Designing a minibinder against a bacterial methylated-DNA--protein-cysteine methyltransferase

This site on the bacterial DNA repair protein methylated-DNA--protein-cysteine methyltransferase posed a problem of mixed chemistry. Leucine, alanine and isoleucine side chains lay among charged groups and loop backbone, so a binder had to cover greasy surface without stranding polar atoms. All structures and outcomes here were computed, and none was tested in an experiment.

Target sequence: MAAIRTEPPTHRLLAYACAQLEDYFAGRRQHFDLPLDLSRGTPFQQQVWTALLHIGWGETTRYGELAQQLGRPQASRAVGMAVGRNPLSIIVPCHRVLGAQGSLTGYAGGLDRKQDLLQREGVL

Starting binder, 66 residues: MSEKDIILIAYVLAQLIERNAGRNSEKFKRYLKYLGKAAAEVNPEFRRVFKDLAEEYGIDVEFPDR

The starting binder laid its first helix across the site, with the second alongside. Each round applied swaps to the reference, the best design up to that point.

In round 1, L8I/Q15E/L16F/Y34E outperformed the start in silico by a wide margin and became the reference. On the binder's second helix, Glu34 hydrogen-bonded to target His11, which tyrosine had only touched. On the first, Ile8 kept target Phe25 and Arg113 but lost Ile90, Glu15 gave up glutamine's hydrogen bonds to target Ser89, and Phe16 kept target Leu88 but lost Leu14. Binder Ala38, Val42 and Asn43 gained contacts, suggesting a better seated second helix, though no single swap could be credited.

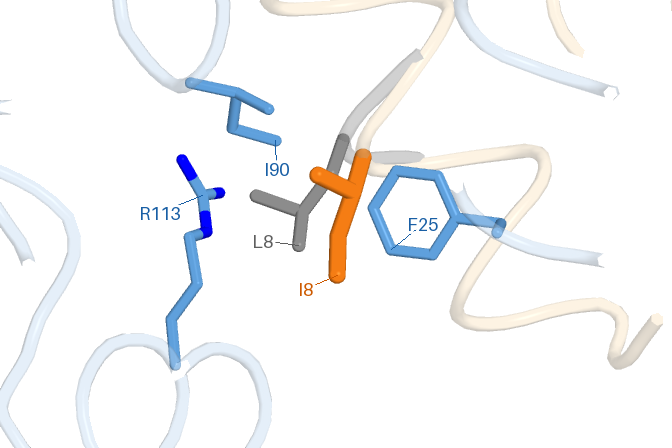
L8I beside target Phe25, Ile90 and Arg113, with the old side chain gray, the new one orange and target residues blue. The close-ups each come from a single predicted structure, whose polar contacts are dashed; the text counts only contacts that most of the models share.

Round 2 tried V12F/E41N, which underperformed badly in silico. Binder Phe12 touched target Ser89 and Ile90 just as valine had, while Asn41 lost glutamate's hydrogen bond to target His11. Binder Glu34 lost its bond to that histidine too. Crowding by the ring or weaker anchoring could have been responsible.

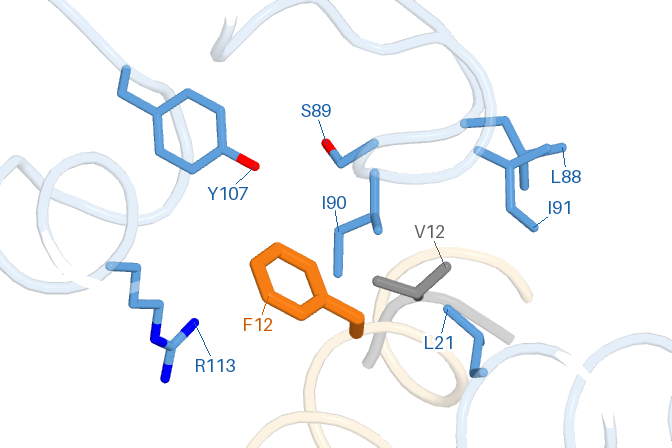
V12F among target Leu21, Ser89, Ile90 and Ile91.

L13A/A21Y, in round 3, also fell far short in silico, and the binder could not be placed reliably. Binder Leu13 had rested against target Cys18 and Leu21, whereas binder Ala21 had no lasting contact. Trimming the leucine plausibly left a hydrophobic gap, but the tyrosine's part was unresolved.

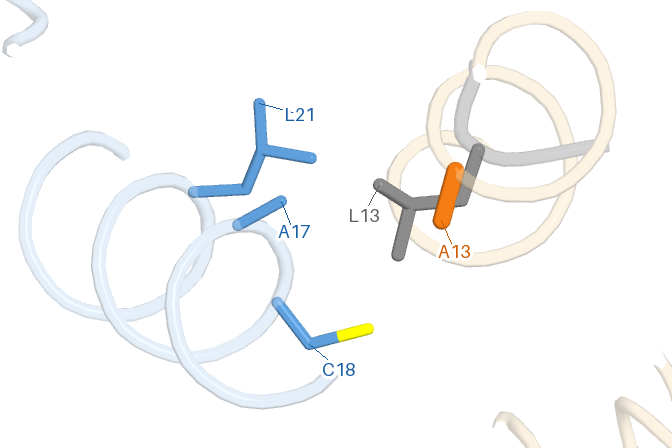
L13A next to target Ala17, Cys18 and Leu21.

Round 4 brought M1I/I9M/Y31R/F46Y and a large loss in silico, again without a trustworthy binding position. All the replaced residues had touched the target: Met1 at Glu22 and Phe25, Ile9 at those and Leu21, Tyr31 near the N-terminus, and Phe46 at Cys18. The damage could not be traced to any one.

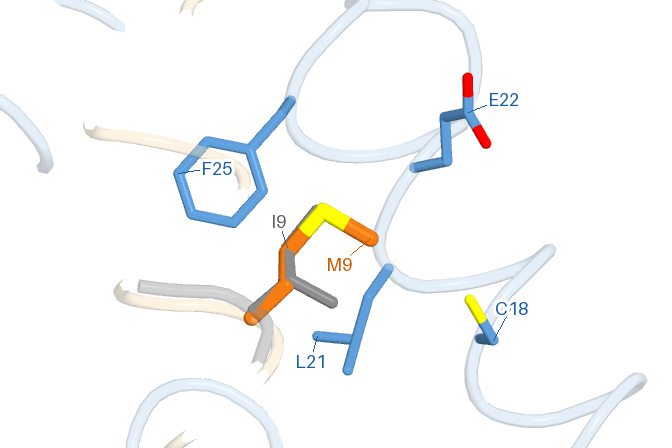
I9M with target Cys18, Leu21, Glu22 and Phe25.

In round 5, I17Y/R19N underperformed heavily in silico. Binder Tyr17 kept isoleucine's contact with target Leu14 and added Thr10, while position 19 moved from target Pro87 to Leu88. Binder Glu34 came away from target His11, which may have outweighed the added contacts.

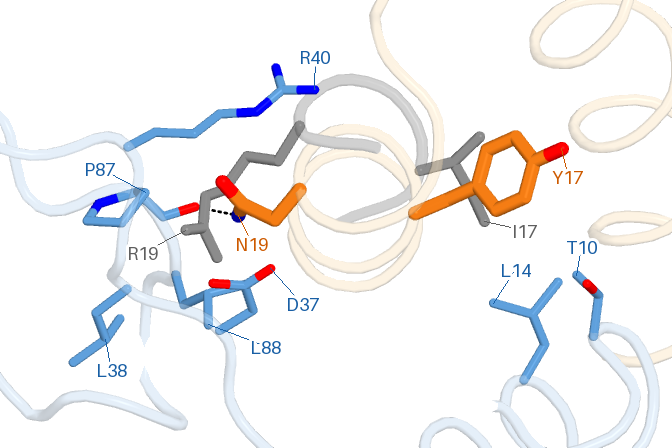
I17Y and R19N near target Thr10, Leu14, Pro87 and Leu88.

M1N/D5S/R19Y/V42T plainly underperformed in silico in round 6. Binder Tyr19 added hydrogen bonds with target Asp37 and Arg40, but Ser5 reduced a salt bridge with target Arg120 to a hydrogen bond. Asn1 lost methionine's contacts, Thr42 left target Ala15, Cys18 and Ala19, and the binder shifted. The new bonds apparently did not repay the lost nonpolar contact.

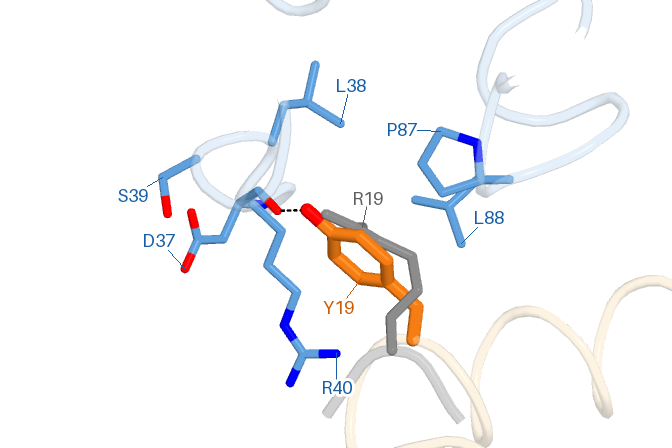
R19Y beside target Asp37, Arg40 and Pro87.

Round 7 tested A39N alone, and it underperformed sharply in silico. Both residues only grazed target Cys18, yet the binder moved, separating its Glu34 from target His11 and its Met1 from target Phe25. The larger, polar side chain may have disturbed how the second helix sat.

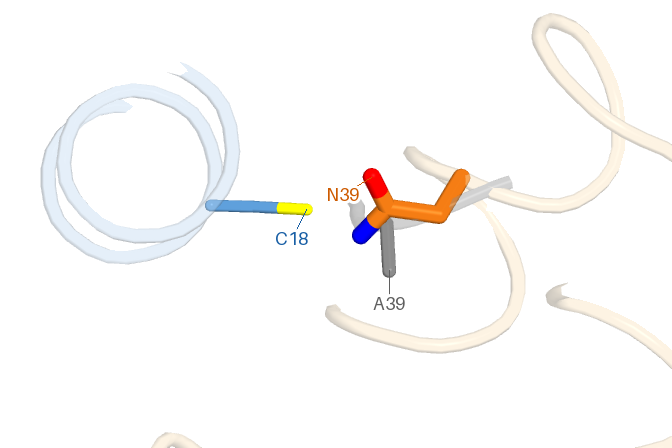
A39N near target Cys18.

A21L, in round 8, outperformed the reference in silico and was carried forward. Near the end of the binder's first helix, leucine reached target Leu13 and Leu14, where alanine had made no lasting contact. Covering these greasy side chains was the likely benefit. Binder Val12, Glu15 and Phe16 also gained contacts, but the same gains had appeared in losing rounds.

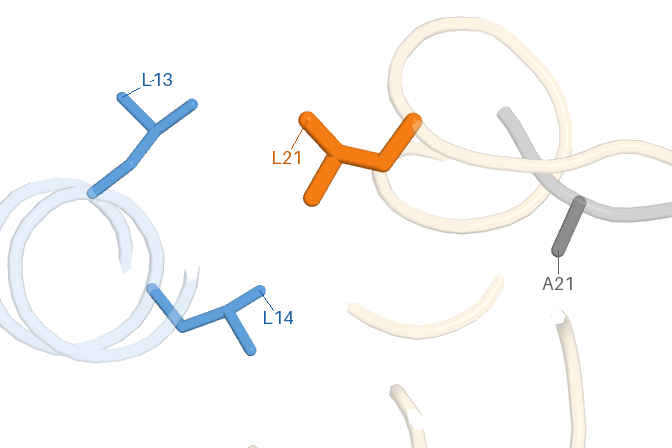
A21L by target Leu13 and Leu14, with the old binder laid onto the new pose.

In round 9, I9M/I17E/N20P/E34N underperformed severely in silico, leaving the binding position uncertain. Binder Ile9 had lain against target Leu21 and Phe25, Ile17 against Leu14, and Asn20 and Glu34 had bonded to target Asp37 and His11, respectively. A charge facing leucine and a proline within a helix were both plausible liabilities.

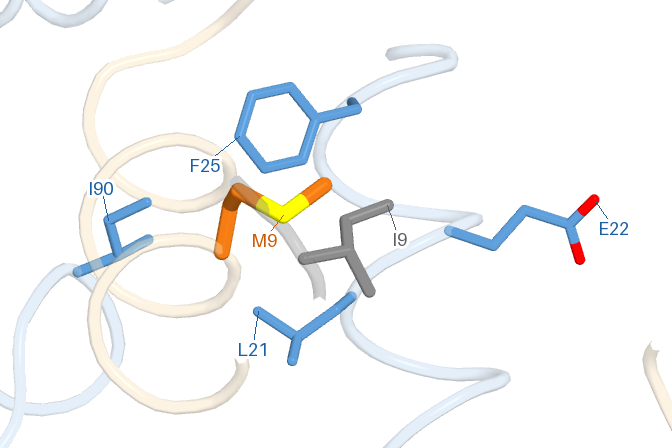
I9M near target Leu21 and Phe25, with the variant laid onto the earlier pose.

The lone swap of round 10, A38T, fared far worse in silico. Binder Ala38 had nestled against target His11, Leu14 and Ala15, but threonine only brushed His11, and binder Asn20 lost target Leu36 and Asp37. The space seemed too tight for a branched side chain.

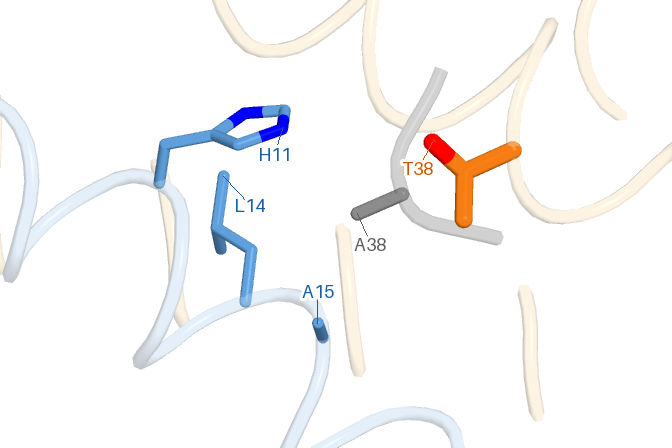
A38T against target His11, Leu14 and Ala15.

Round 11 made V42A, which underperformed greatly in silico. Binder Val42 had covered target Ala15, Cys18 and Ala19; alanine held none of them, and the binder shifted. Together with the earlier threonine, this suggested that the position needed both bulk and nonpolar character.

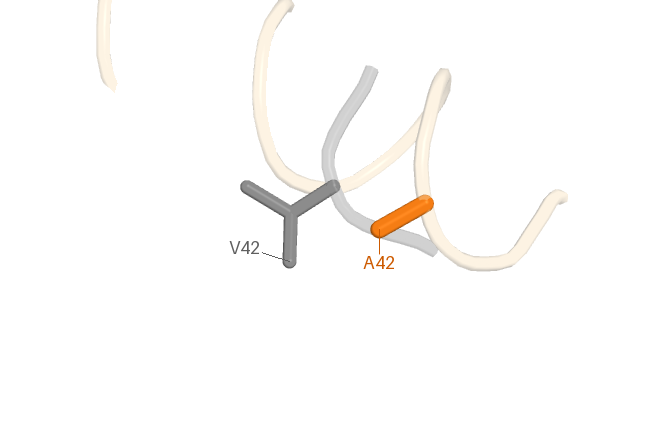
V42A, with the old binder laid onto the new pose and no target residue close enough to draw.

R19V/G36A outperformed the reference in silico in round 12 and replaced it. Binder Arg19 had sat near the like-charged target Arg40, whereas valine kept target Pro87 and added Asp37. Binder Asn20 gained a hydrogen bond to the backbone of target Pro35. Relief of repulsion may have helped, although uncharged residues at 19 had not rescued rounds 5 and 6. Position 36 had no lasting target contact either way, but alanine may have steadied the helix, so the credit stayed shared.

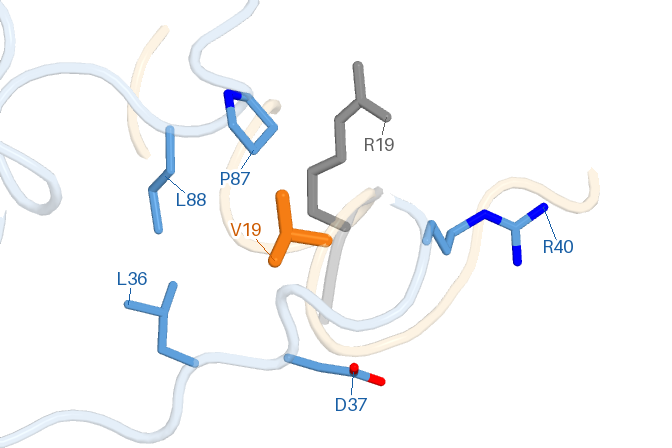
R19V among target Asp37, Arg40 and Pro87.

In round 13, F16L/E34W/L35I/E41L underperformed by a large margin in silico. Binder Phe16 had by then spread over target Leu13, Leu14, Ala17, Leu34, Pro35 and Leu88, and leucine missed Ala17, Leu34 and Pro35. Binder Ile35 still met target Leu14, but Trp34 and Leu41 forfeited the glutamates' hydrogen bonds to target His11. Either loss could have mattered.

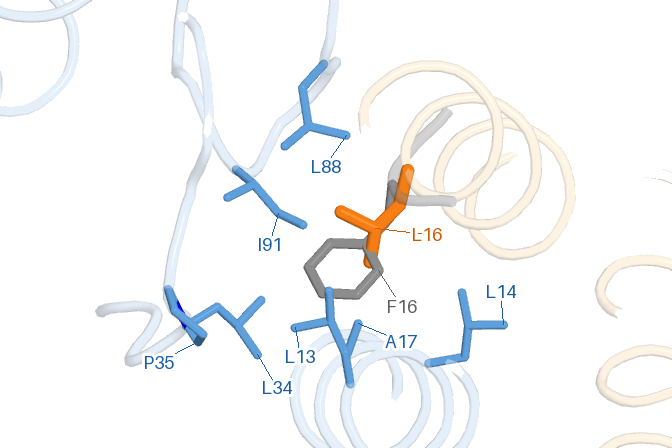
F16L with target Leu13, Leu14, Ala17, Leu34, Pro35 and Leu88.

Round 14, M1Y/N20M/L35E/K37N, ended far below the reference in silico. Binder Tyr1 added a hydrogen bond to target Glu22, and Asn37 lost only a faint touch on target His11. The likelier costs were Met20, which could not reproduce asparagine's bonds to the target backbone from Pro35 to Asp37, and Glu35, which put a charge against target Leu14.

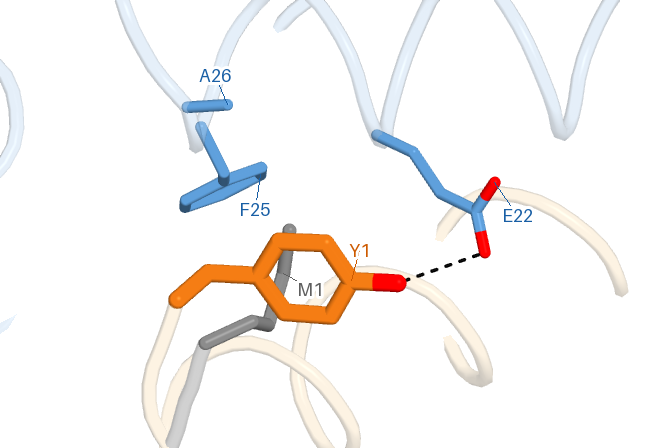
M1Y beside target Glu22, Phe25 and Ala26.

E41P underperformed steeply in silico in round 15. Proline lost glutamate's hydrogen bond to target His11, and binder Glu34 also let go of target His11 and Leu14. Since proline disrupts helices, the result may have reflected backbone distortion as well as the missing carboxylate.

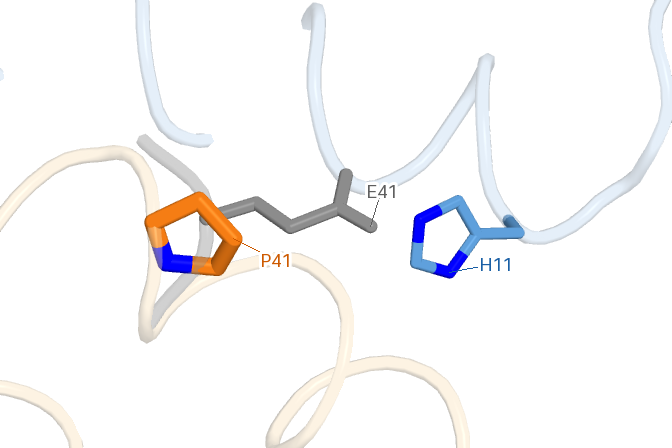
E41P next to target His11.

In round 16, I17R produced another large drop in silico. Binder Ile17 had leaned on target Leu14, which arginine hardly reached, and binder Phe16 and Glu34 also shed contacts. As with the tyrosine and glutamate tried in combinations, a polar group seemed a poor match for this leucine.

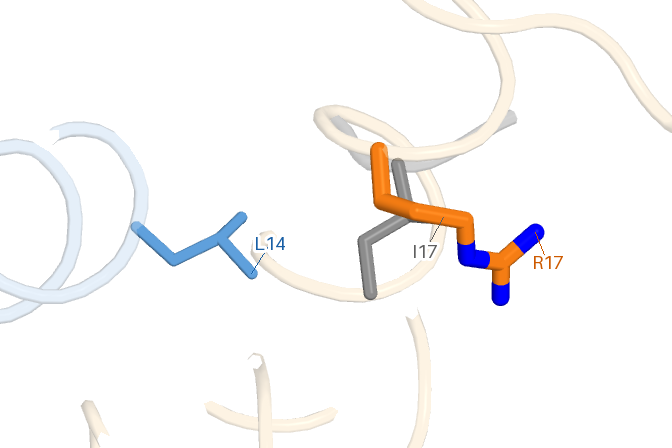
I17R facing target Leu14.

Round 17 tried D65H, which roughly tied with the reference in silico and was not kept. Neither residue made lasting contact with the target from the binder's C-terminal tail, consistent with the lack of effect.

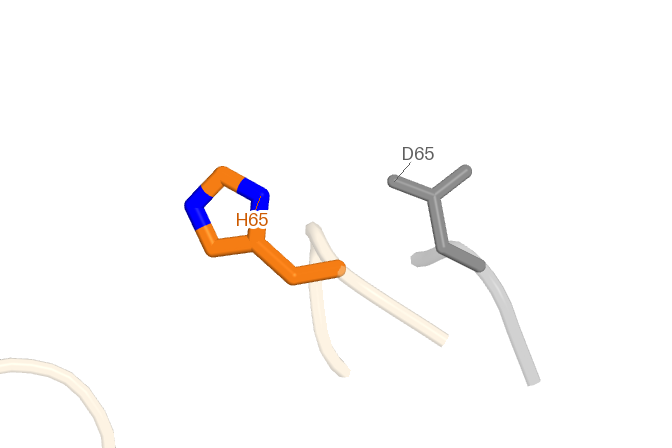
D65H, with the old binder laid onto the new pose and no target residue within drawing range.

I9F/V12R/E15K/E41D, in round 18, underperformed drastically in silico and gave no dependable placement. Binder Ile9 and Val12 had covered the patch formed by target Leu21, Phe25, Ile90 and Ile91, while Glu15 and Glu41 had bonded to target Ser89 and His11, respectively. Forcing arginine into that greasy patch was a likely cost, though it was not isolated.

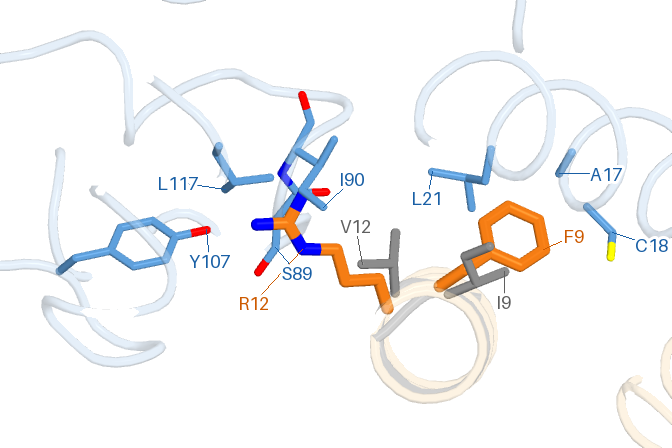
V12R and I9F near target Leu21, Ser89 and Ile90, with the variant laid onto the earlier pose.

In round 19, I8T/L21F performed about level with the reference in silico and was not adopted. Binder Thr8 kept isoleucine's contacts with target Phe25 and Arg113 and added a hydrogen bond to the arginine. Phe21 settled on target Leu13, where leucine had come to touch Thr10, Leu13 and Leu14 only lightly. Both positions appeared tolerant, unless the effects cancelled.

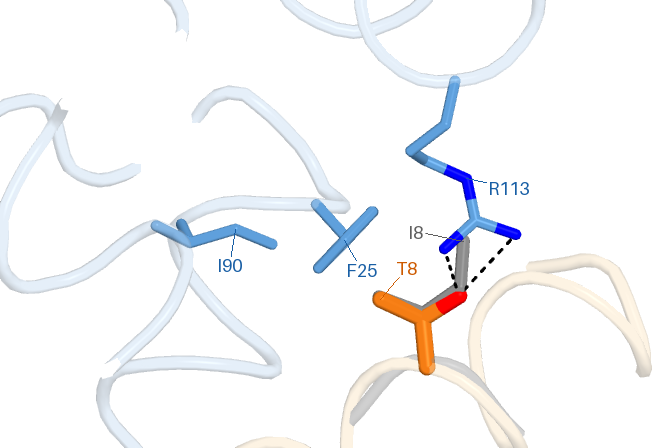
I8T beside target Phe25, Ile90 and Arg113.

The best design overall was that of round 12, carrying L8I/Q15E/L16F/R19V/A21L/Y34E/G36A. It far outperformed the start in silico, with a confidently predicted interface.

Final binder: MSEKDIIIIAYVLAEFIEVNLGRNSEKFKRYLKELAKAAAEVNPEFRRVFKDLAEEYGIDVEFPDR

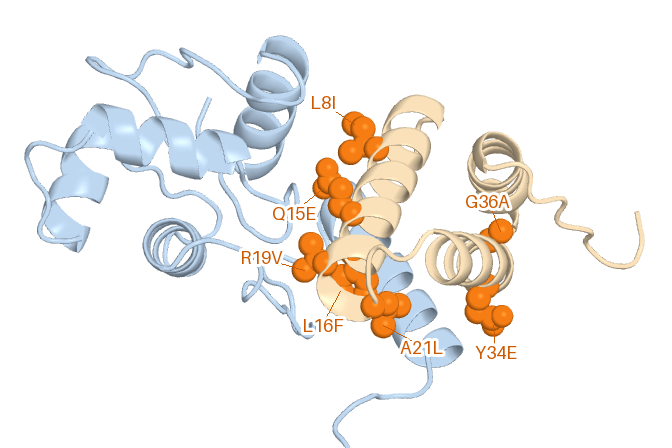
The final complex, with the target pale blue, the binder pale orange and side chains that differ from the start as orange spheres.

The predictions favored a nonpolar face on the binder's first helix: Ile9, Val12 and Leu13 over the patch around target Leu21, a broad Phe16 reaching toward the target's loops, and Ile17 against target Leu14. A hydrophobe larger than alanine suited position 21. On the second helix, they favored Leu35 by target Leu14, small alanines at 38 and 39, and valine at 42 over target Ala15, Cys18 and Ala19. Single swaps supported the choices at 17, 21, 38, 39 and 42 most directly.

Around that core, the favored design had binder Glu34 and Glu41 bonding to target His11, Asn20 to the loop backbone around target Leu36, Glu15 to target Ser89 and Asp5 to target Arg120, with neutral Val19 beside target Pro87. The predictions argued against charges facing the hydrophobic patches, proline in the helices, extra bulk at binder positions 38 and 39, and trimming Val42.